# Designing a minibinder against D-aminoacyl-tRNA deacylase

The target was a bacterial D-aminoacyl-tRNA deacylase, an enzyme that removes D-amino acids from mischarged tRNAs. The site comprised an exposed strand, the loops at its ends, and an adjoining surface of strands and a short helical turn.

Target sequence: MRVVVQRVSAAQVVVDGAAVGSIDHGMLVLVGFTDGDDAAQLRWMADKLGGLRIFEDDQGKMNLSVTEIGGSVLLVPNFTLYADCQKGRRPSFSRAAEPSIATELFNGFCDLLQESGLQIAKGVFGAYMQVSLCNDGPVTFIIDSPK

Starting binder, 68 residues: GFVVEMEAEDRSGNVARVTARRDASGKRVHVETIRPSNFSPMALVEAQRIAADALERRISVKRVRLNH

Folding the sequences together gives this model.
């Protein structure tokens, strides 16, 4: 399981001209799943995101979590996180989980984050989404779950 | 003020629009991005970095093609 975390002052997902998820200050999280991902990876990543200290305190140091600032998390599924271009010029997605499995994992991940008390919004798996954001920083992290 | 308005193309030919500017305080860089959900995440991160750097250097960058 892999995520790309971006610190934002605002972010939004639009499908068919309508906003389906929107946040102010918080994190935009691009989420990708690989073969063998299960509930263990979901729990590890949910705990990691909830505790991630990427927001600035009164002294300008990244010491605060999204919860401590009262921020929100916008979750956007992204199968291209497991793109493999090493073998040629054409991207390969052979490491990405099957779409039906990835959908279940994504929904389970969103549920875990919501149950943990995080304020979440989400995109629509499989939809053609337009994603907009305003980076706060920019500050970006790439996180892989352990095996 | 100075604004960077840029198009970024990923390796698959998907296009993102990236706008970089300073906020009202002048102390922070705001990078606004609009892109399809299948735009490469690594290309997205690189495009945002390029736009922010161009803003700091006051360089006009209109279009980039990325290896992601």
């Amino acid at each position: 399981m892999r995520v790309v975390v971006q610190r934002v002052s605002a972010a939004q997902v639009v499908v068919d001209g309508a906003a389906v998820g929107s946040i102010d200050h918080g994190m935009l999280v691009l989420v990708g799943f690989t073969d063998g991902d299960d509930a263990a990876q979901l729990r590890w990543m949910a705990d990691k995101l909830g505790g991630l200290r990427i927001f600035e305190d009164d002294q300008g140091k990244m010491n605060l979590s999204v919860t401590e600032i009262g921020g929100s998390v916008l979750l956007v599924p992204n199968f291209t996180l497991y793109a493999d271009c090493q073998k040629g010029r054409r991207p390969s997605f052979s490491r990405a989980a099957e779409p039906s499995i990835a959908t279940e994992l994504f929904n389970g991940f969103c549920d875990l984050l919501q149950e943990s008390g995080l304020q979440i919004a989400k995109g629509v798996f499989g939809a053609y989404m337009q994603v907009s954001l305003c980076n706060d920083g920019p500050v970006t992290f790439i996180i892989d779950s352990p095996k | 003020g100075f604004v960077v308005e840029m198009e970024a193309e990923d390796r698959s030919g998907n296009v993102a629009r990236v706008t970089a500017r300073r906020d009202a305080s002048g102390k922070r860089v705001h990078v606004e991005t609009i892109r399809p959900s299948n735009f490469s995440p690594m290309a997205l991160v690189e495009a945002q970095r390029i736009a922010a750097d161009a803003l700091e250097r006051r360089i006009s960058v209109k279009r980039v093609r990325l290896n992601h």

The binder's third strand paired with the target's strand around V131 to N135, while its helix lay over target L30, L81, T140 and I142. All structures and binding effects described here were computed, not measured. Each variant was made from the baseline, the best design up to that point, and was discarded unless it improved on it.

## The paired strand and the loop after it

S37G changed a binder loop serine that rested against target M129 and hydrogen-bonded through its backbone to target N78 and M129. Judged against the baseline, it conferred greatly diminished predicted binding. The model could no longer place the binder reliably. Glycine removes the side chain and frees the backbone, so the loop may have lost the shape that presented those bonds.

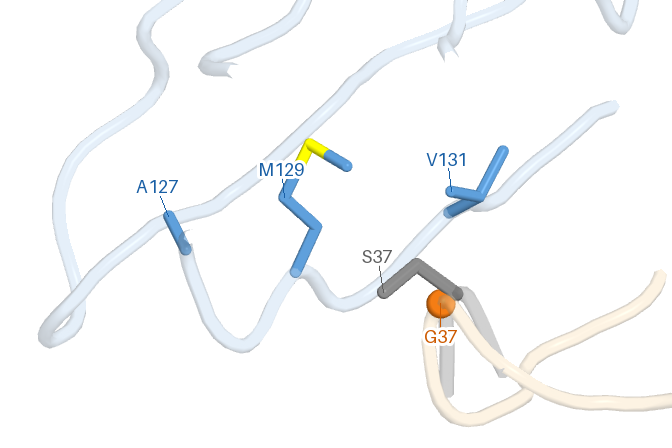
S37G overlaid on the baseline pose near target A127, M129 and V131, with the old side chain gray, the new one orange and target residues blue. The close-ups each come from a single predicted structure, whose polar contacts are dashed; the text counts only contacts that most of the models share.

E32K reversed the charge of a binder strand residue lying against target C134. Predicted affinity fell sharply, and no dependable binding mode emerged. The glutamate had formed no salt bridge with the target, so its contacts did not explain so large a loss.

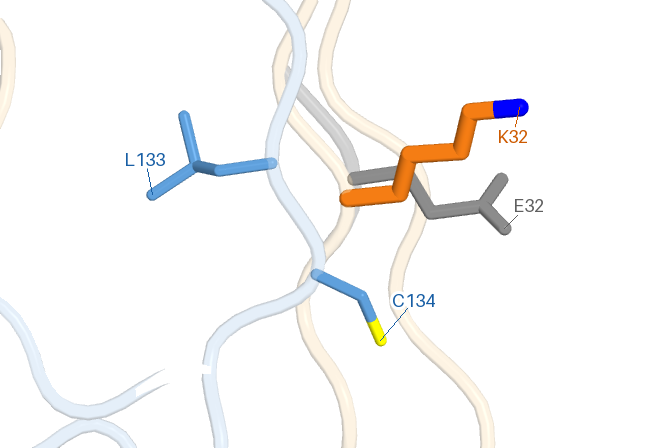
E32K beside target L133 and C134.

H30R replaced another binder side chain touching target C134. Predicted binding was up, and this variant became the baseline. Arginine kept the C134 contact, while binder P41 lost contact with target T80. A longer side chain might cover the cysteine better, but no new contact accounted for the gain.

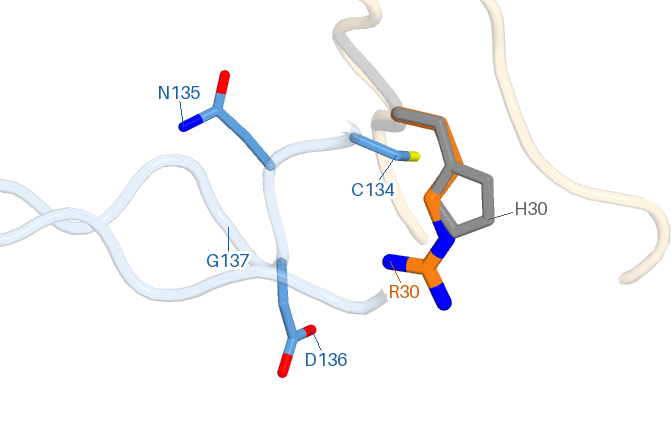
H30R beside target C134, N135, D136 and G137.

T33M/N38A altered two binder residues: T33 had leaned on target L133 and paired with its backbone, and N38 had only grazed target T80 and Y128. The pair conferred much weaker predicted binding, with no trustworthy pose. Methionine may have suited the partly polar surroundings of position 33 poorly, or the loop may have needed its asparagine; the effects could not be separated.

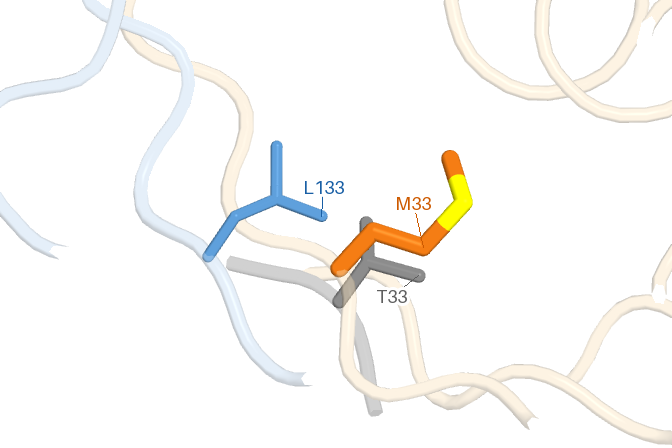
T33M beside target L133.

S37W returned to the binder serine, which in this baseline also hydrogen-bonded through its side chain to the backbone of target M129. Modelled affinity decreased steeply, and the binder's position became uncertain. Tryptophan probably crowded the loop. With glycine also disfavored, the position appeared to need a small side chain capable of hydrogen bonding.

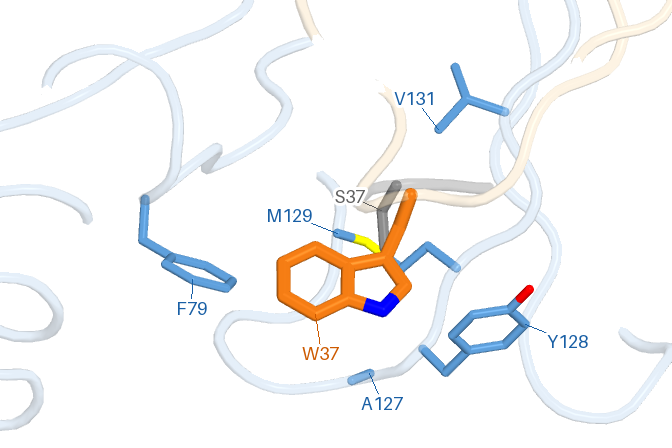
S37W overlaid on the baseline pose near target F79, A127, Y128, M129 and V131.

R30Y put an aromatic ring in place of the binder arginine over target C134. Predicted binding was about flat, so arginine stayed. Tyrosine held the same contact; binder I34 gained one with target Q130, and binder S37 lost its side-chain bond to target M129. This suggested that reach mattered more than positive charge at position 30.

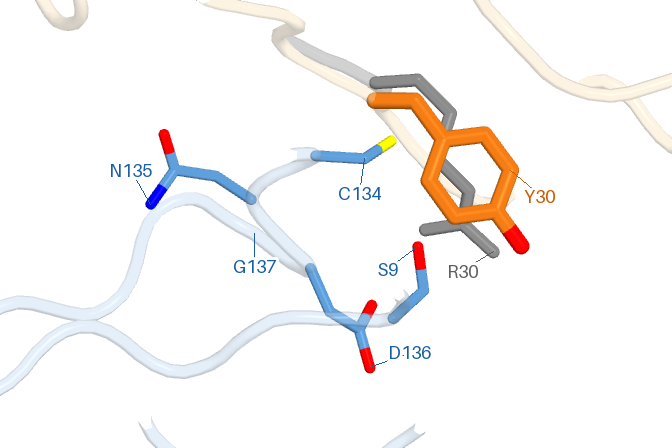
R30Y among target S9, C134, N135, D136 and G137.

## The helix and the residues flanking it

V45Y enlarged a binder helix residue that sat against target T140. Relative to the baseline, it conferred far poorer predicted binding, and the model found no convincing complex. A tyrosine ring was probably too large for the space between the helix and the target's sheet.

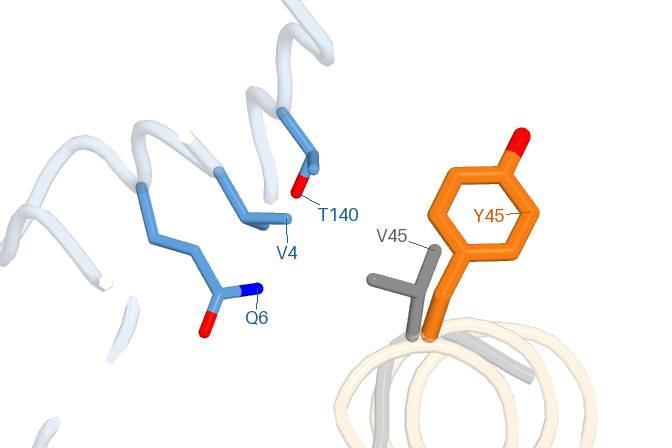
V45Y overlaid on the baseline pose near target V4, Q6 and T140.

R30N/Q48H changed the binder arginine touching target C134 and a helix glutamine hydrogen-bonded to target Q6 and N135. Computed affinity dropped a long way, leaving no reliable pose. Asparagine may have been too short to cover C134, and histidine may have missed the partners that glutamine's flexible amide reached. Either could have been responsible.

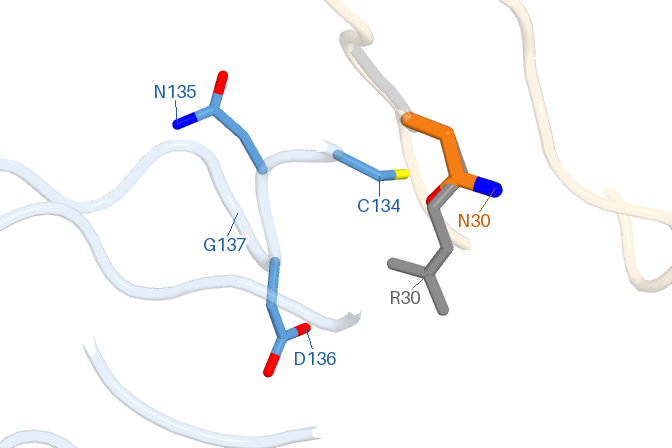
R30N overlaid on the baseline pose near target C134, N135, D136 and G137.

R30S/I34S shortened two binder strand residues, the arginine on target C134 and an isoleucine that only brushed target Q130, V131 and S132. Predicted binding was far down, and the docking became uncertain. The result again fitted a need for size at position 30, although losing isoleucine, a good strand former, could also have destabilized the pairing.

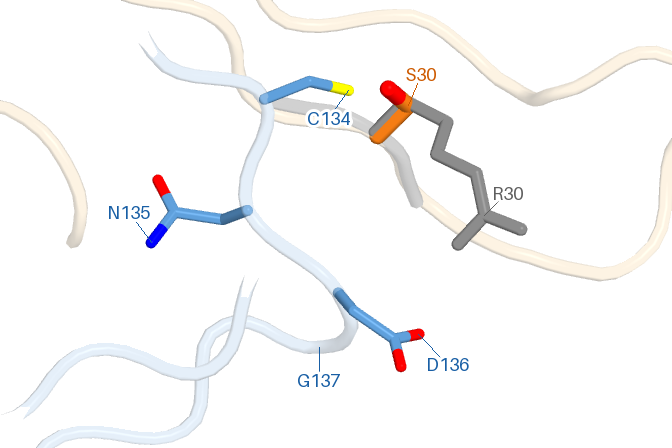
R30S overlaid on the baseline pose near target C134, N135, D136 and G137.

R28A/F39L altered the binder loops at both ends of the strand. R28 had formed salt bridges with target E56 and D136, despite lying near target R7, while F39 had scarcely met target N78. The variant conferred greatly reduced predicted binding, with no credible placement. Loss of the salt bridges was a plausible cause, though F39 may also have supported the binder's own structure.

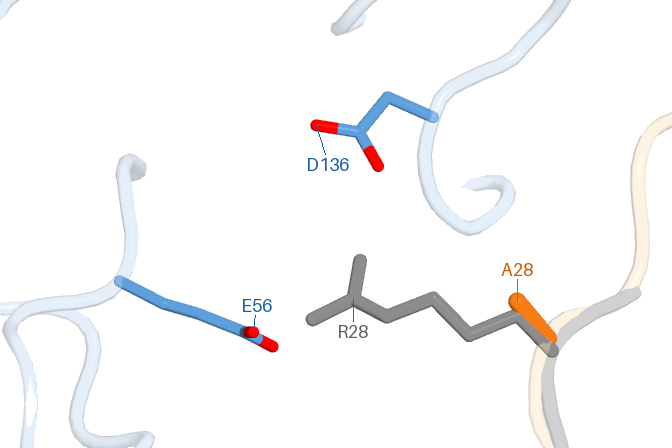
R28A overlaid on the baseline pose near target E56 and D136.

P41Q replaced a proline early in the binder helix, nestled against target L30, N78 and L81. Predicted affinity decreased greatly, and no well-defined complex remained. A long polar side chain was probably hard to accommodate against the leucines.

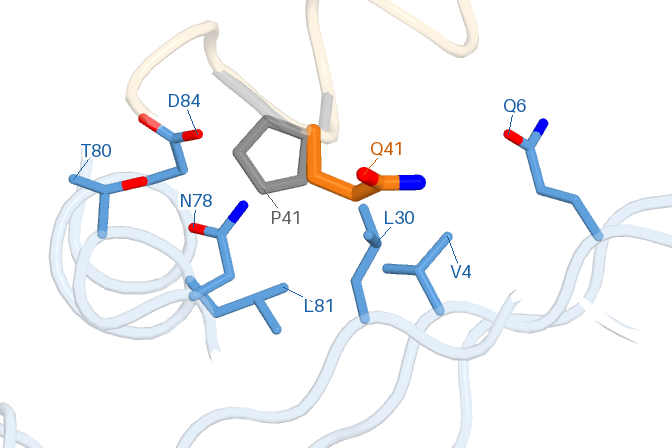
P41Q overlaid on the baseline pose near target V4, Q6, L30, N78, T80, L81 and D84.

V29L/P41A changed that same proline along with a binder strand valine in slight contact with target N135 and G137. Predicted binding was up, and both substitutions entered the baseline. Binder A41 touched target L81 and made a backbone hydrogen bond to target T80. Binder L29 reached target P138, though only lightly, and binder S37 lost its bond to target N78. Alanine is compact and has the backbone NH that proline lacks, which may have helped, but neither substitution was tested alone.

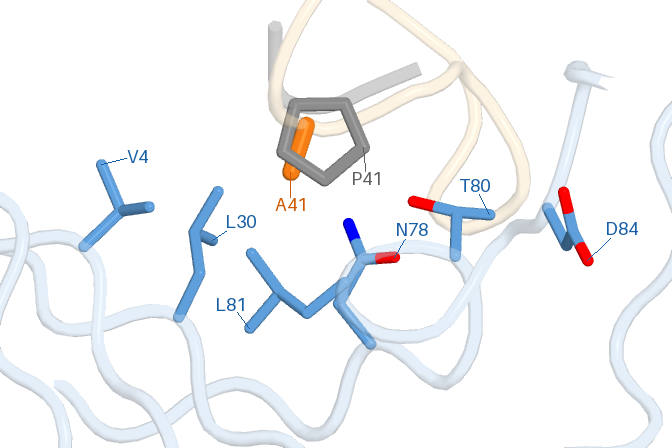
P41A among target V4, L30, N78, T80, L81 and D84.

## The middle of the strand and the facing helix

T33E/I34T changed the binder threonine paired with target L133 and the isoleucine that skimmed target V131 and S132. Judged against the baseline, it conferred improved predicted binding, and both substitutions were carried forward. Binder E33 retained the L133 contacts and hydrogen-bonded to target Q6 and N135, while binder T34 bonded to target S132.

Further hydrogen bonds joined binder V31, R35 and S37 to target N135, Q6 and N78, respectively. Meanwhile binder A41 lost its contacts with target T80 and L81, and binder S37 its side-chain bond to target M129. Matching polar side chains to polar target residues probably outweighed these losses, though the credit belonged to the pair.

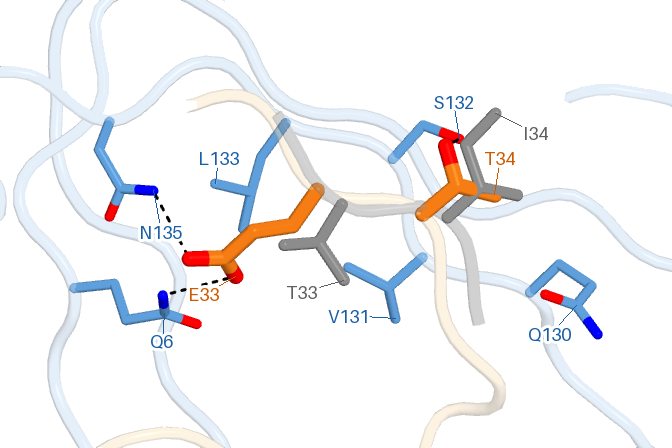
T33E/I34T among target Q6, Q130, V131, S132, L133 and N135.

Q48R replaced the binder helix glutamine, by then hydrogen-bonded to target T140. Modelled affinity fell heavily, and the binder could not be positioned with confidence. Arginine's extra length and charge probably fitted badly among these neutral residues. The earlier variant containing Q48H was also consistent with a preference for glutamine.

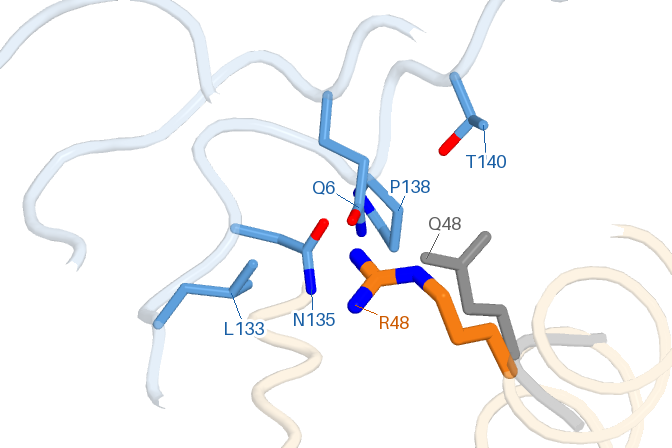
Q48R overlaid on the baseline pose near target Q6, L133, N135, P138 and T140.

R11E/V45A changed two binder residues whose contacts had become slight: R11 with target C85, K87, G88 and R89, and V45 with target T140. Predicted binding was down. Neither new residue made a lasting target contact, and binder N38 lost a backbone hydrogen bond to target T80. Glutamate found no partner in the basic loop, and alanine may have left a gap beneath the helix; their separate contributions were unknown.

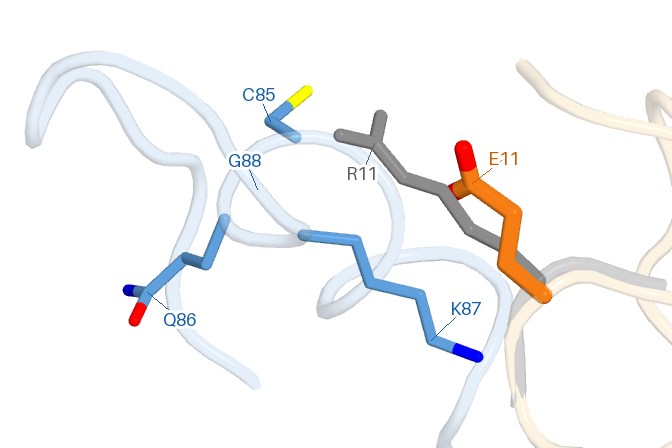
R11E near target C85, Q86, K87 and G88.

R35F replaced a binder strand arginine that hydrogen-bonded to target Q6, lay against target V131 and paired with its backbone. It conferred stronger predicted binding and became the baseline. Phenylalanine preserved the V131 contacts and also pressed against target L30. An aromatic ring probably suited this hydrophobic patch better than a charged group did.

Binder L29 now paired with the backbone of target G137 and settled against target P138, and binder S37 bonded to the backbone of target A127. The prediction improved even though binder V31 and E33 each lost a hydrogen bond to target N135, and binder T34 lost its bond to target S132.

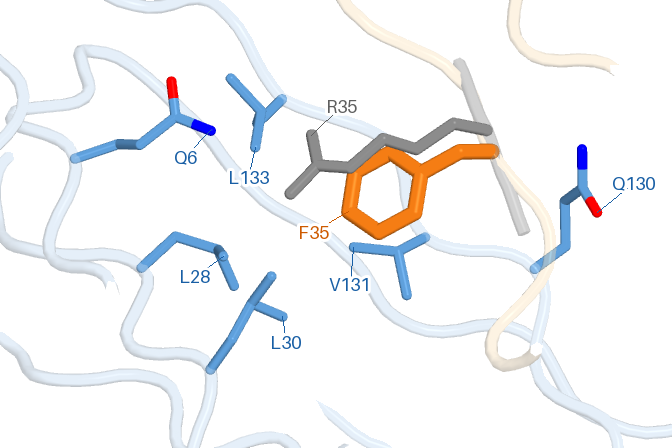
R35F among target Q6, L28, L30, Q130, V131 and L133.

## The peripheral loops

R11W replaced the binder arginine that now lay near the like charge of target K87. Predicted affinity was essentially maintained, and the substitution was not kept. Tryptophan lay against target C85, G88 and R89, and binder T34 gained contact with target S132. Since new packing and removal of a possible repulsion brought no clear benefit, this loop probably contributed little.

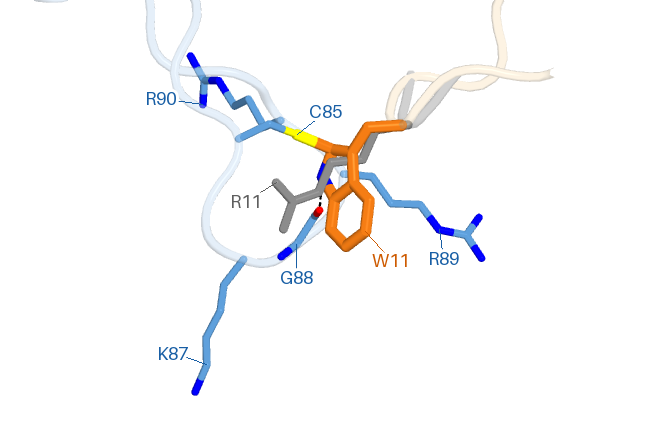
R11W near target C85, K87, G88, R89 and R90.

R28E/S40N changed the binder arginine salt-bridged to target E56 and D136 and a loop serine that lightly touched target T80. Predicted binding was down. Binder E28 lost the salt bridges and faced the like charge of target E56. Binder N40 only brushed target T80 and A83, and binder T34 again met target S132. Charge reversal was the likelier cause, in keeping with R28A/F39L, although position 28 was never changed alone.

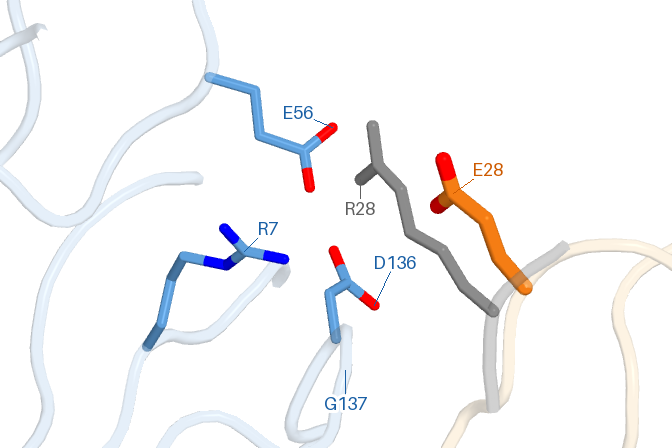
R28E near target R7, E56, D136 and G137.

## The whole interface

The best design carried V29L/H30R/T33E/I34T/R35F/P41A. It was predicted to bind far better than the starting binder, with a confidently modelled interface.

Final binder: GFVVEMEAEDRSGNVARVTARRDASGKRLRVEETFPSNFSAMALVEAQRIAADALERRISVKRVRLNH

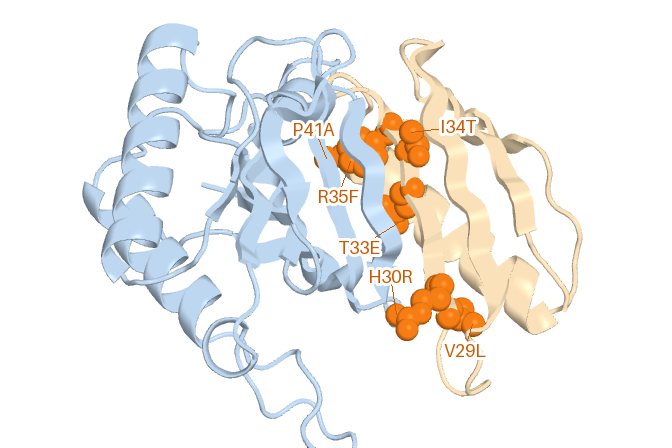
The final complex, with the target pale blue, the binder pale orange and side chains that differ from the start shown as orange spheres.

The predictions favored an extended backbone pairing, with binder L29, V31, E33, F35 and S37 bonded to target G137, N135, L133, V131 and M129. Along it, they favored an aromatic residue at binder position 35 against target L30 and V131, and a large side chain at 30, arginine or tyrosine, over target C134. Glutamate at 33 reached target Q6, though it was favored only in combination with threonine at 34. Serine at 37 and glutamate at 32 were worth preserving, and arginine at 28 appeared to complement target E56 and D136.

On the binder helix, the predictions favored compact residues: alanine at 41, introduced with leucine at 29, against target L81, and valine at 45 against target V4 and I142. Glutamine at 48 supplied hydrogen bonds to target Q6 and T140.

The substitutions to avoid, by these predictions, were glycine or tryptophan at binder position 37, lysine at 32, glutamine at 41, tyrosine at 45 and arginine at 48. Short side chains at 30 and loss of the positive charge at 28 also looked unfavorable, although that evidence came only from paired substitutions.